Tuning a nanobody against a Streptomyces DUF1048 protein

The target is a DUF1048 domain-containing protein from Streptomyces, possibly just one domain of it. The site is a mostly helical surface, with hydrophobic side chains interspersed with aspartates.

Target sequence: MGIQDIIEGKKQWRAHTARVKALPPDYRIVYKEMQKYLFKVGPIDLPDGPLLPGIVDFFETGAAAGKGVLELIGNDVAAFCDDLIKDAPTHADVYQASLNGGPGTAVK

Starting nanobody (VHH): EVQLVESGGGLVQAGGSLRLSCAASGSISSTIFMGWYRQAPGKQRVVVASIYRETRIVYSNSVKGRFTISRDNAKNTVYLQMNSLKPEDTAVYYCWLLLSPEEEYWGQGTQVTVSS

Predicted starting complex, target first:
């Protein structure tokens, strides 16, 4: 990874953060709770991966269409997050594997 | 690895219709997000329509009521039906799939030009 890749990564993250700040307040609150949850249990490469930008695309579009955030994702934010990541290894899967003595025991 | 190939673009007069197709080289049945994006000359790429799994669909306000996103899992294809086209719909249209939290794919784009 070169210096240009690091510079591009920082630009993308700043642009992503600005987009989140521009969301309506209830969308921002839910996004922050989702992000916190997903960092705890979600895929290890979450900050560099496409999931968070994809969620913001979806939120921006729903907000612009006049939908409330819970109308868009349902009343159970954690359930929505679980569905987003249901087939990917997560921090919780990795943590549970370390408790059970190895990577091969994390599969449900 | 999934490859996406867009087709169906072209030149059309205002008020006309086009149907864009996005053929995937692999299964799309478990996709988290599917979307159509567009980029007009000198502007940023923006979302036009997005579908979460098979349940929640949103459209940008500029296309709501005129465009319809859909999917055909048997053909591994995502569609964008574009009706009542306007000159401001002129753009390169891109298909995007998020198959898993770390696995996204973009098409190379198809040009749509709407003449007045």
């Amino acid at each position: 990874m070169g210096i240009q890749d690091i510079i591009e990564g920082k630009k993308q993250w700043r642009a992503h953060t600005a987009r989140v700040k521009a969301l309506p307040p209830d969308y921002r609150i839910v996004y922050k709770e989702m992000q916190k949850y997903l960092f705890k249990v979600g895929p290890i490469d979450l900050p560099d991966g496409p999931l968070l930008p994809g969620i913001v695309d979806f939120f921006e579009t729903g907000a612009a269409a006049g939908k409330g955030v819970l109308e868009l994702i349902g009343n159970d934010v954690a359930a929505f997050c679980d569905d987003l990541i249901k087939d990917a290894p997560t921090h919780a899967d990795v943590y549970q594997a370390s408790l059970n003595g190895g990577p091969g025991t994390a599969v449900k | 690895e999934v490859q996406l190939v867009e087709s169906g673009g072209g030149l059309v007069q205002a008020g006309g219709s086009l149907r864009l197709s996005c053929a995937a080289s692999g299964s799309i049945s478990s996709t988290i997000f599917m979307g159509w994006y567009r980029q007009a000359p000198g502007k940023q790429r923006v979302v036009v329509a997005s579908i979460y799994r098979e349940t929640r669909i949103v459209y940008s306000n500029s296309v709501k009521g005129r465009f319809t996103i859909s999917r055909d899992n048997a053909k591994n294809t995502v569609y964008l039906q574009m009706n009542s086209l306007k000159p401001e719909d002129t753009a390169v249209y891109y298909c995007w799939l998020l198959l898993s939290p770390e696995e996204e794919y973009w098409g190379q784009g198809t040009q749509v030009t709407v003449s007045s």

All structures and binding effects here are computed, not measured, and may be mistaken. Numbering runs sequentially along each chain, without an antibody scheme.

At the start, the binder's CDR1 and CDR2 cover the area around target Phe58, Asp83 and Leu84, CDR3 lies over Pro50 and Leu51, and the framework reaches Asp57 and Thr61. Each trial mutates the baseline, meaning the best design so far.

Trial 1, Y52E+R56K+E104Q, is predicted to bind far more loosely than the baseline. Binder Tyr52 normally rests against target Phe58, Phe80 and Leu84, while binder Arg56 hydrogen bonds to the Leu72 backbone and Glu104 touches Pro50. The variant cannot be placed reliably. Putting a carboxylate on that greasy patch is a plausible cause, though the mutations are not separated.

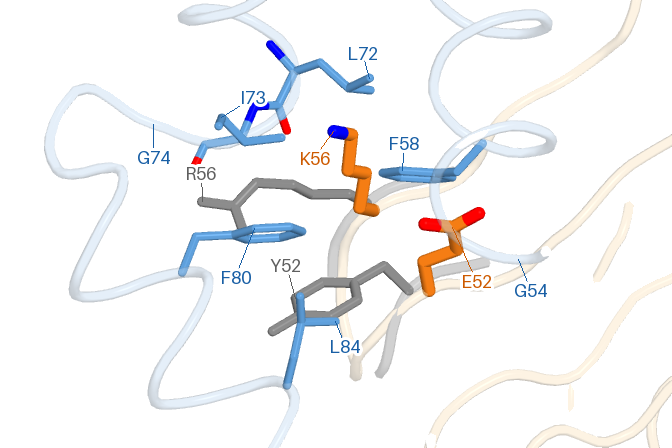
Y52E and R56K overlaid on the baseline pose near target Phe58, Leu72 and Phe80, with old side chains gray, new ones orange and target residues blue. These views use one predicted model apiece and draw its polar contacts as dashes; a bond that most other predictions lack is treated as absent in the text.

In trial 2, R56Y+L98I makes predicted binding much weaker. The mutations replace the CDR2 arginine beside target Leu72 and Ile73, and reshape the CDR3 leucine lying on target Pro50 and Leu51. Isoleucine is similarly hydrophobic but branches nearer the backbone, so fit may matter. With no dependable pose, either change could be responsible.

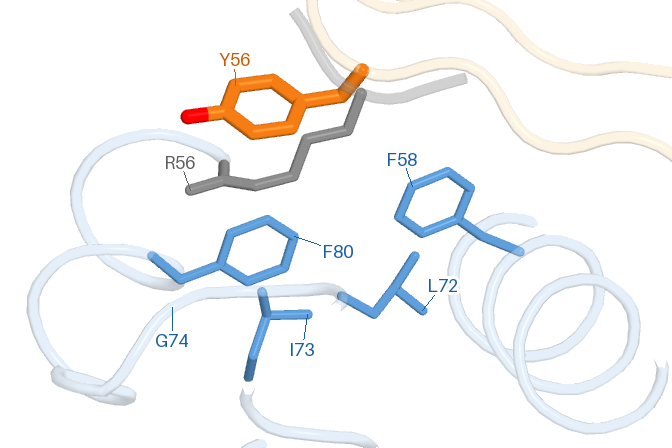
R56Y overlaid on the baseline pose, beside target Phe58, Leu72 and Ile73.

Trial 3 is R56F+L98Y, which in this binder is expected to reduce binding sharply. The same two positions now both carry rings. Phenylalanine has no side-chain donor for the target's Leu72 backbone, and tyrosine may crowd Pro50 and Leu51, but the modelled complex is too uncertain to confirm either idea.

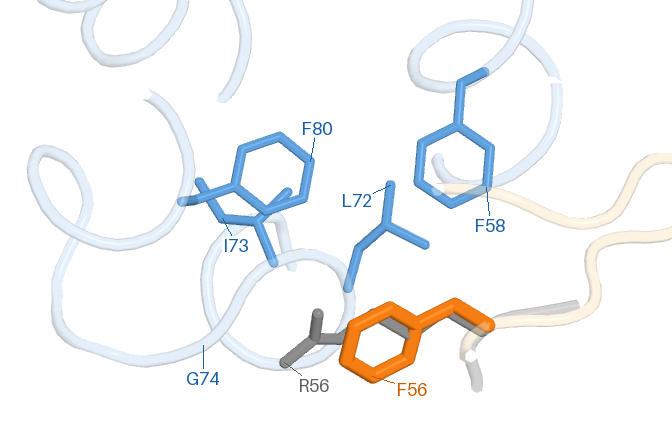
R56F superposed on the baseline pose, with target Leu72, Ile73 and Phe80.

After S100G+E103T in trial 4, the computed affinity is higher. Neither CDR3 position does much directly: before and after, 100 has no steady contact and 103 only grazes target Pro50. Elsewhere, binder Ile57 gains a backbone hydrogen bond with target Lys67, while some packing on Gly54 and Lys67 goes. A freer loop or less negative charge near an acidic target might help. Both mutations carry forward.

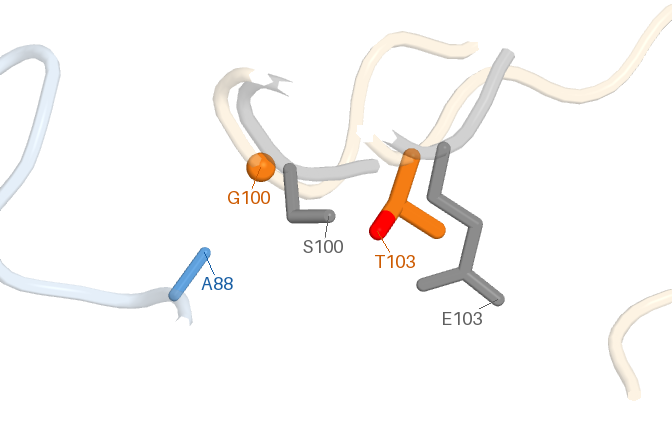
S100G and E103T, shown with target Ala88.

For trial 5, R56N+E104L, the expected effect on affinity is strongly detrimental. In the baseline, binder Arg56 hydrogen bonds to the backbone of target Leu72 and Ile73, and binder Glu104 leans on Pro50. Asparagine shortens the first side chain and leucine strips the charge from the second. No trustworthy pose emerges to show which matters.

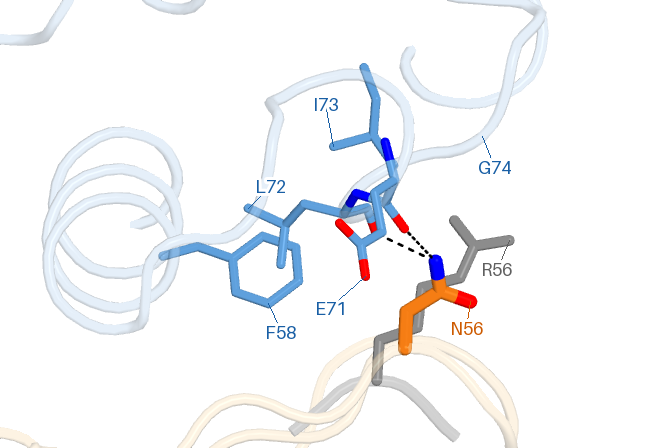
R56N near target Glu71, Leu72 and Ile73.

Trial 6, Y59N+P101R, is modelled as looser than the baseline. Binder Pro101 sits among target Pro43, Leu51 and Ala88, whereas arginine contacts Pro89 instead. Position 59 in CDR2 stays marginal. Binder Tyr37 gains hydrogen bonds to target Arg19 and Glu60, but the bond to Lys67 and the packing by binder Ile32 and Trp96 disappear, suggesting a shift to a poorer fit.

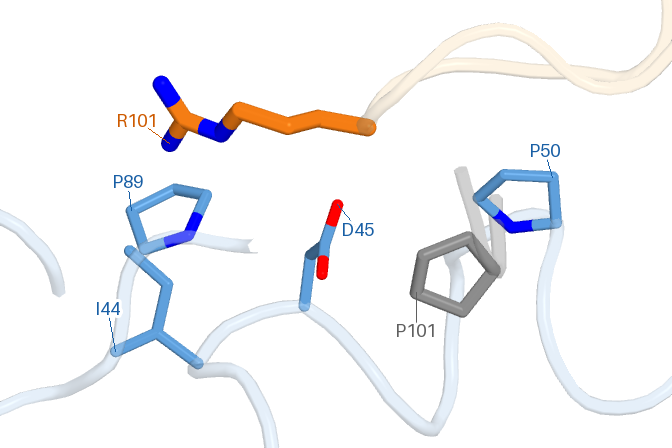
P101R near target Asp45, Pro50 and Pro89, with the old binder laid onto the new pose.

In trial 7, G100L+E104P makes computed binding far weaker. Binder Leu100 reaches target Pro50, Leu51 and Ala88, where glycine had no steady contact, and Pro104 still meets Pro50. However, binder Pro101 comes off Pro43 and Ala88, and the bond to target Lys67 is lost. Removing a glycine and adding a proline may distort CDR3 more than the new packing can repay.

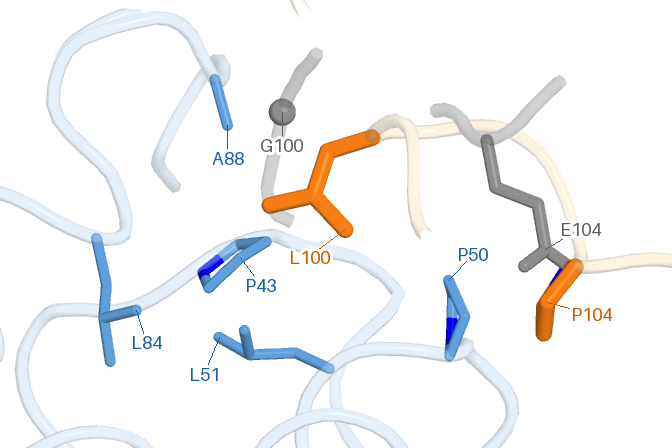
G100L and E104P with target Pro50, Leu51 and Ala88.

Trial 8 is S30G+S50N, predicted to boost binding in this nanobody. Position 30 in CDR1 has no lasting target contact either way. In CDR2, Ser50 brushes target Phe58, and the longer asparagine brushes Asp57 too. Such light contacts do not really explain the gain. The pair joins the baseline.

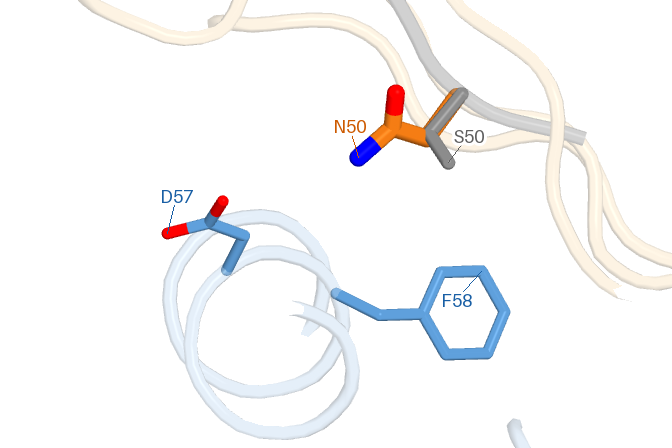
S50N next to target Asp57 and Phe58.

After F33Y+V58L+Y59W in trial 9, predicted affinity is much lower. Binder Phe33 normally nestles against target Ile55, Phe58 and Leu84, and binder Val58 against Phe58, Thr61 and Gly62, with Tyr59 at the fringe. All three side chains grow, and no convincing pose results. Crowding around target Phe58, or burying the new hydroxyl, could be the cost.

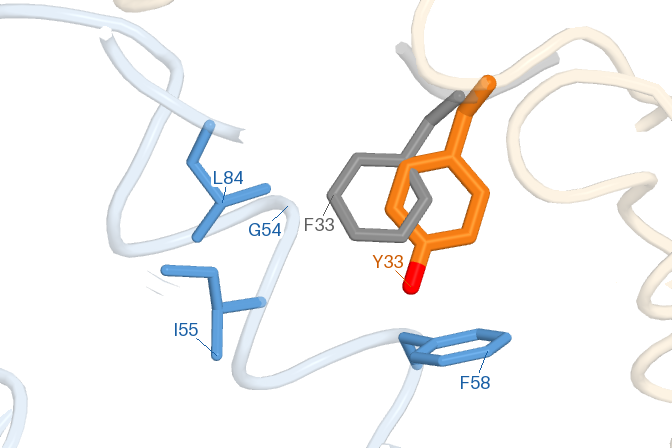
F33Y overlaid on the baseline pose, among target Ile55, Phe58 and Leu84.

For trial 10, R56T+L99P+E102L, the modelled effect on affinity is beneficial. Binder Arg56 only skims the target in this baseline, whereas Thr56 packs against Phe58 and Leu72 and hydrogen bonds to the Leu72 backbone. Binder Leu102 keeps the contact with target Pro43 and rests on Asp45, probably relieving the repulsion that glutamate faced there. Pro99, like the leucine before it, has no steady contact. The three share the credit and all carry forward.

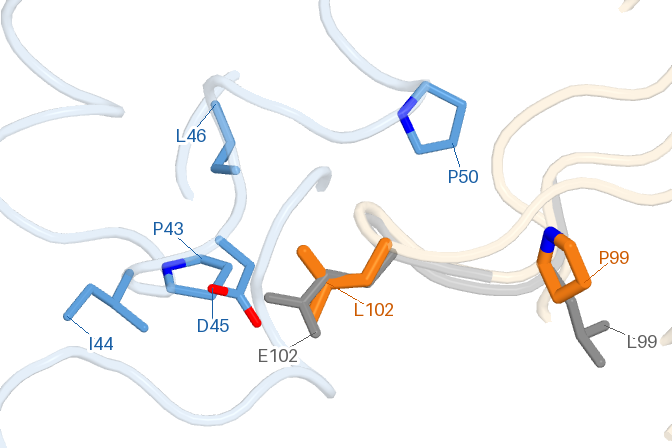
E102L and L99P with target Pro43, Asp45 and Pro50.

Trial 11, I32L+T56N+P101S, is predicted to be on par with the baseline. Binder Leu32 still meets target Leu84, and Asn56 keeps the Leu72 backbone bond without threonine's packing. Ser101 gives up proline's hold on target Leu51, Ile85 and Ala88, but binder Leu102 moves onto Leu51 and Ala88, which may compensate. The mutations are not kept.

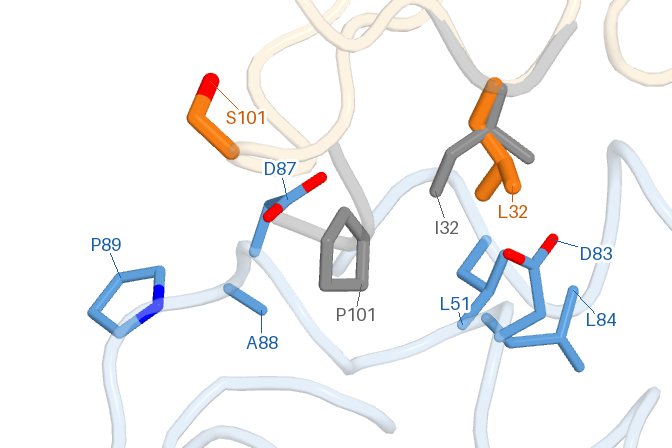
P101S and I32L near target Leu51, Leu84 and Ala88, with the old binder laid onto the new pose.

In trial 12, Y52E+T56D makes expected binding far weaker. Binder Tyr52 had covered target Phe58 and Phe80 and hydrogen bonded to Asp83, with Thr56 against Phe58 and Leu72. The variant's placement is unresolved, but carboxylates would be costly to bury here, and target Asp83 could repel the one at 52.

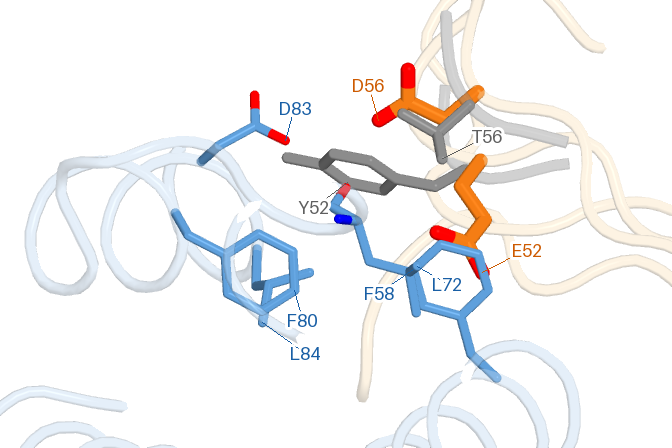
Y52E and T56D overlaid on the baseline pose, facing target Phe58, Leu72, Phe80 and Asp83.

Trial 13 is F33R+L102N, computed to reduce binding greatly in this design. It replaces the binder's ring on target Ile55 and Phe58 with a charged chain, and its leucine on Pro43 and Asp45 with a polar amide. There is no reliable complex to inspect, so lost hydrophobic packing is only the likely explanation.

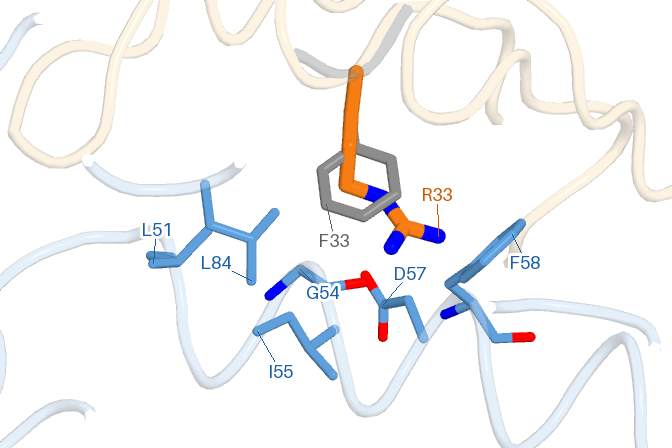
F33R superposed on the baseline pose, near target Ile55, Asp57 and Phe58.

After R53N+L98Y in trial 14, modelled affinity is far lower. Binder Arg53 forms a salt bridge with target Asp83 and hydrogen bonds to its backbone, while asparagine hardly reaches it. Tyr98 stays on target Pro50 and Leu51, yet binder Phe33 trades Ile55 for Leu84, Thr56 loses its bond to Leu72, and Val58 leaves Leu72 too. The bigger ring may be nudging the whole binder aside.

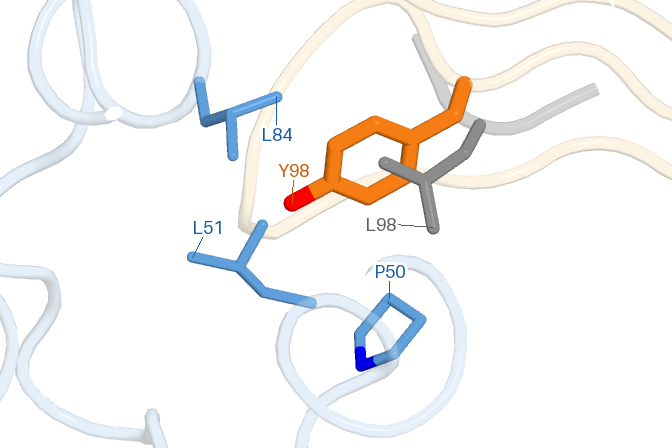
L98Y with target Pro50, Leu51 and Leu84.

For trial 15, N50G+L98F+L102M, the predicted effect on affinity is severely detrimental. Binder Asn50 makes only glancing contacts, while Leu98 sits on target Pro50 and Leu51 and Leu102 on Pro43 and Asp45. The variant yields no credible pose. A ring at 98 is again a suspect, this time without a hydroxyl, though the other mutations may contribute.

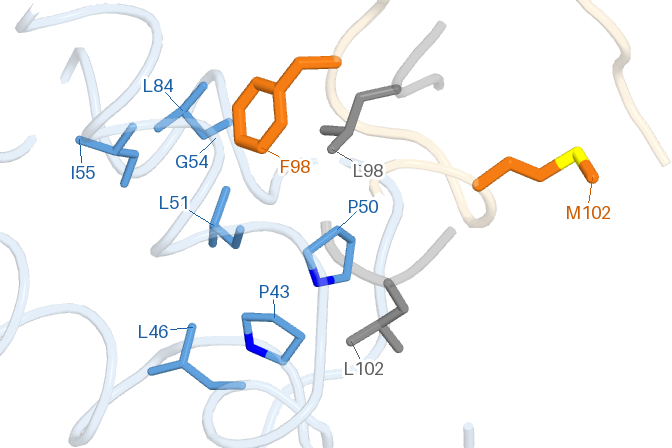
L98F and L102M near target Pro43, Pro50 and Leu51.

Trial 16, R53L+I57F+L98W, is expected to bind much more loosely than the baseline. Binder Leu53 cannot make the salt bridge to target Asp83, Phe57 enlarges a residue that only grazed Lys67, and Trp98 brings still more bulk to Pro50 and Leu51. Crowding would fit the earlier results, but the binding geometry is uncertain.

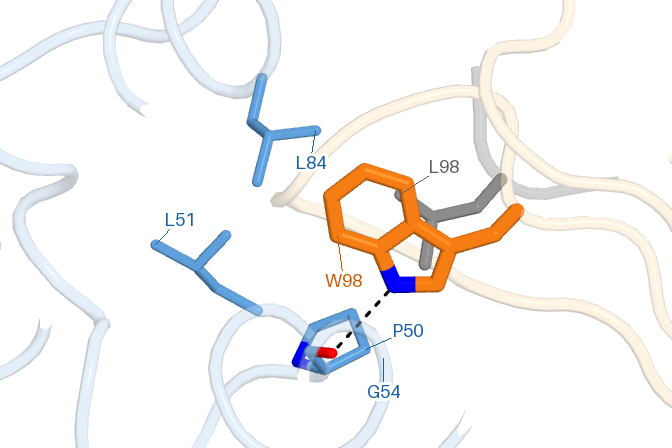
L98W beside target Pro50, Leu51 and Gly54.

In trial 17, R53G+E104D makes predicted binding about the same. Binder Gly53 loses the bonds to target Asp83, but also removes a positive charge close to Lys86, which may offset the loss. Asp104 keeps both the acid and the contact with target Pro50. The baseline stands. Since the salt bridge looks dispensable here, position 98 becomes the likelier culprit in trials 14 and 16.

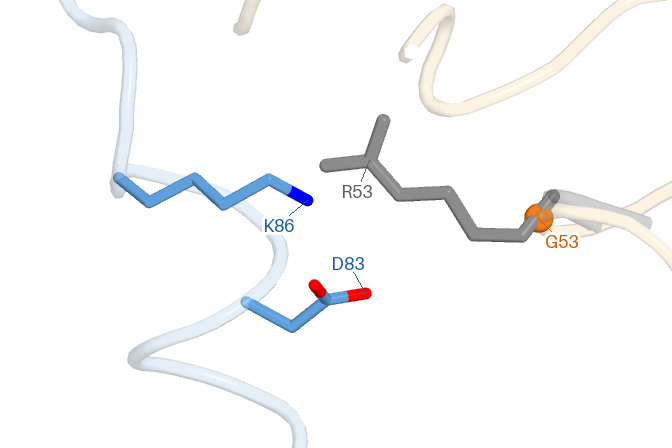
R53G with target Asp83 and Lys86.

Trial 18 is I32Y+E104L, which in this binder is modelled to reduce binding heavily. Binder Ile32 ordinarily rests on target Leu84 and Glu104 on Pro50, and the variant cannot be positioned with confidence. Tyrosine may be too large at 32. E104L also features in trial 5, so losing that acid is another candidate.

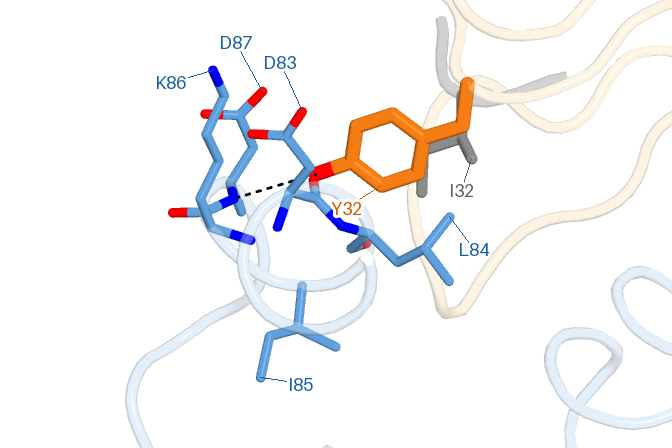
I32Y near target Asp83, Leu84 and Ile85.

The best design overall comes from trial 10. It carries S30G+S50N+R56T+L99P+S100G+E102L+E103T, has a confidently modelled interface, and is predicted to bind far better than the starting nanobody.

Final sequence: EVQLVESGGGLVQAGGSLRLSCAASGSISGTIFMGWYRQAPGKQRVVVANIYRETTIVYSNSVKGRFTISRDNAKNTVYLQMNSLKPEDTAVYYCWLLPGPLTEYWGQGTQVTVSS

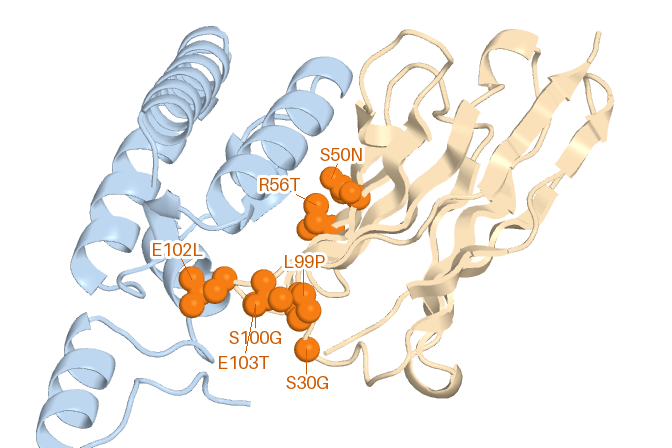
The whole final complex, with the target pale blue, the binder pale orange and side chains that differ from the start as orange spheres.

For this target, the predictions favor a snug hydrophobic center with polar contacts around it, although no mutation is tested alone and each preference is an inference. Binder Phe33, Tyr52 and Val58 surround target Phe58, while Tyr52 and Tyr37 hydrogen bond to Asp83 and Asp57, respectively. An aliphatic side chain at binder position 32 suits target Leu84. Leucine is favored at 98, against target Pro50 and Leu51, since every variant with isoleucine or an aromatic there fares much worse.

Toward the edges, the predictions favor a small, neutral hydrogen bonder such as threonine at binder position 56, leucine at 102 beside target Asp45, and an acid at 104. Binder Arg53 and Pro101 make contacts but appear replaceable in some combinations. The changes to avoid are a charge at 33 or 52, extra bulk in the packed center, and an acidic side chain pointing at one of the target's aspartates.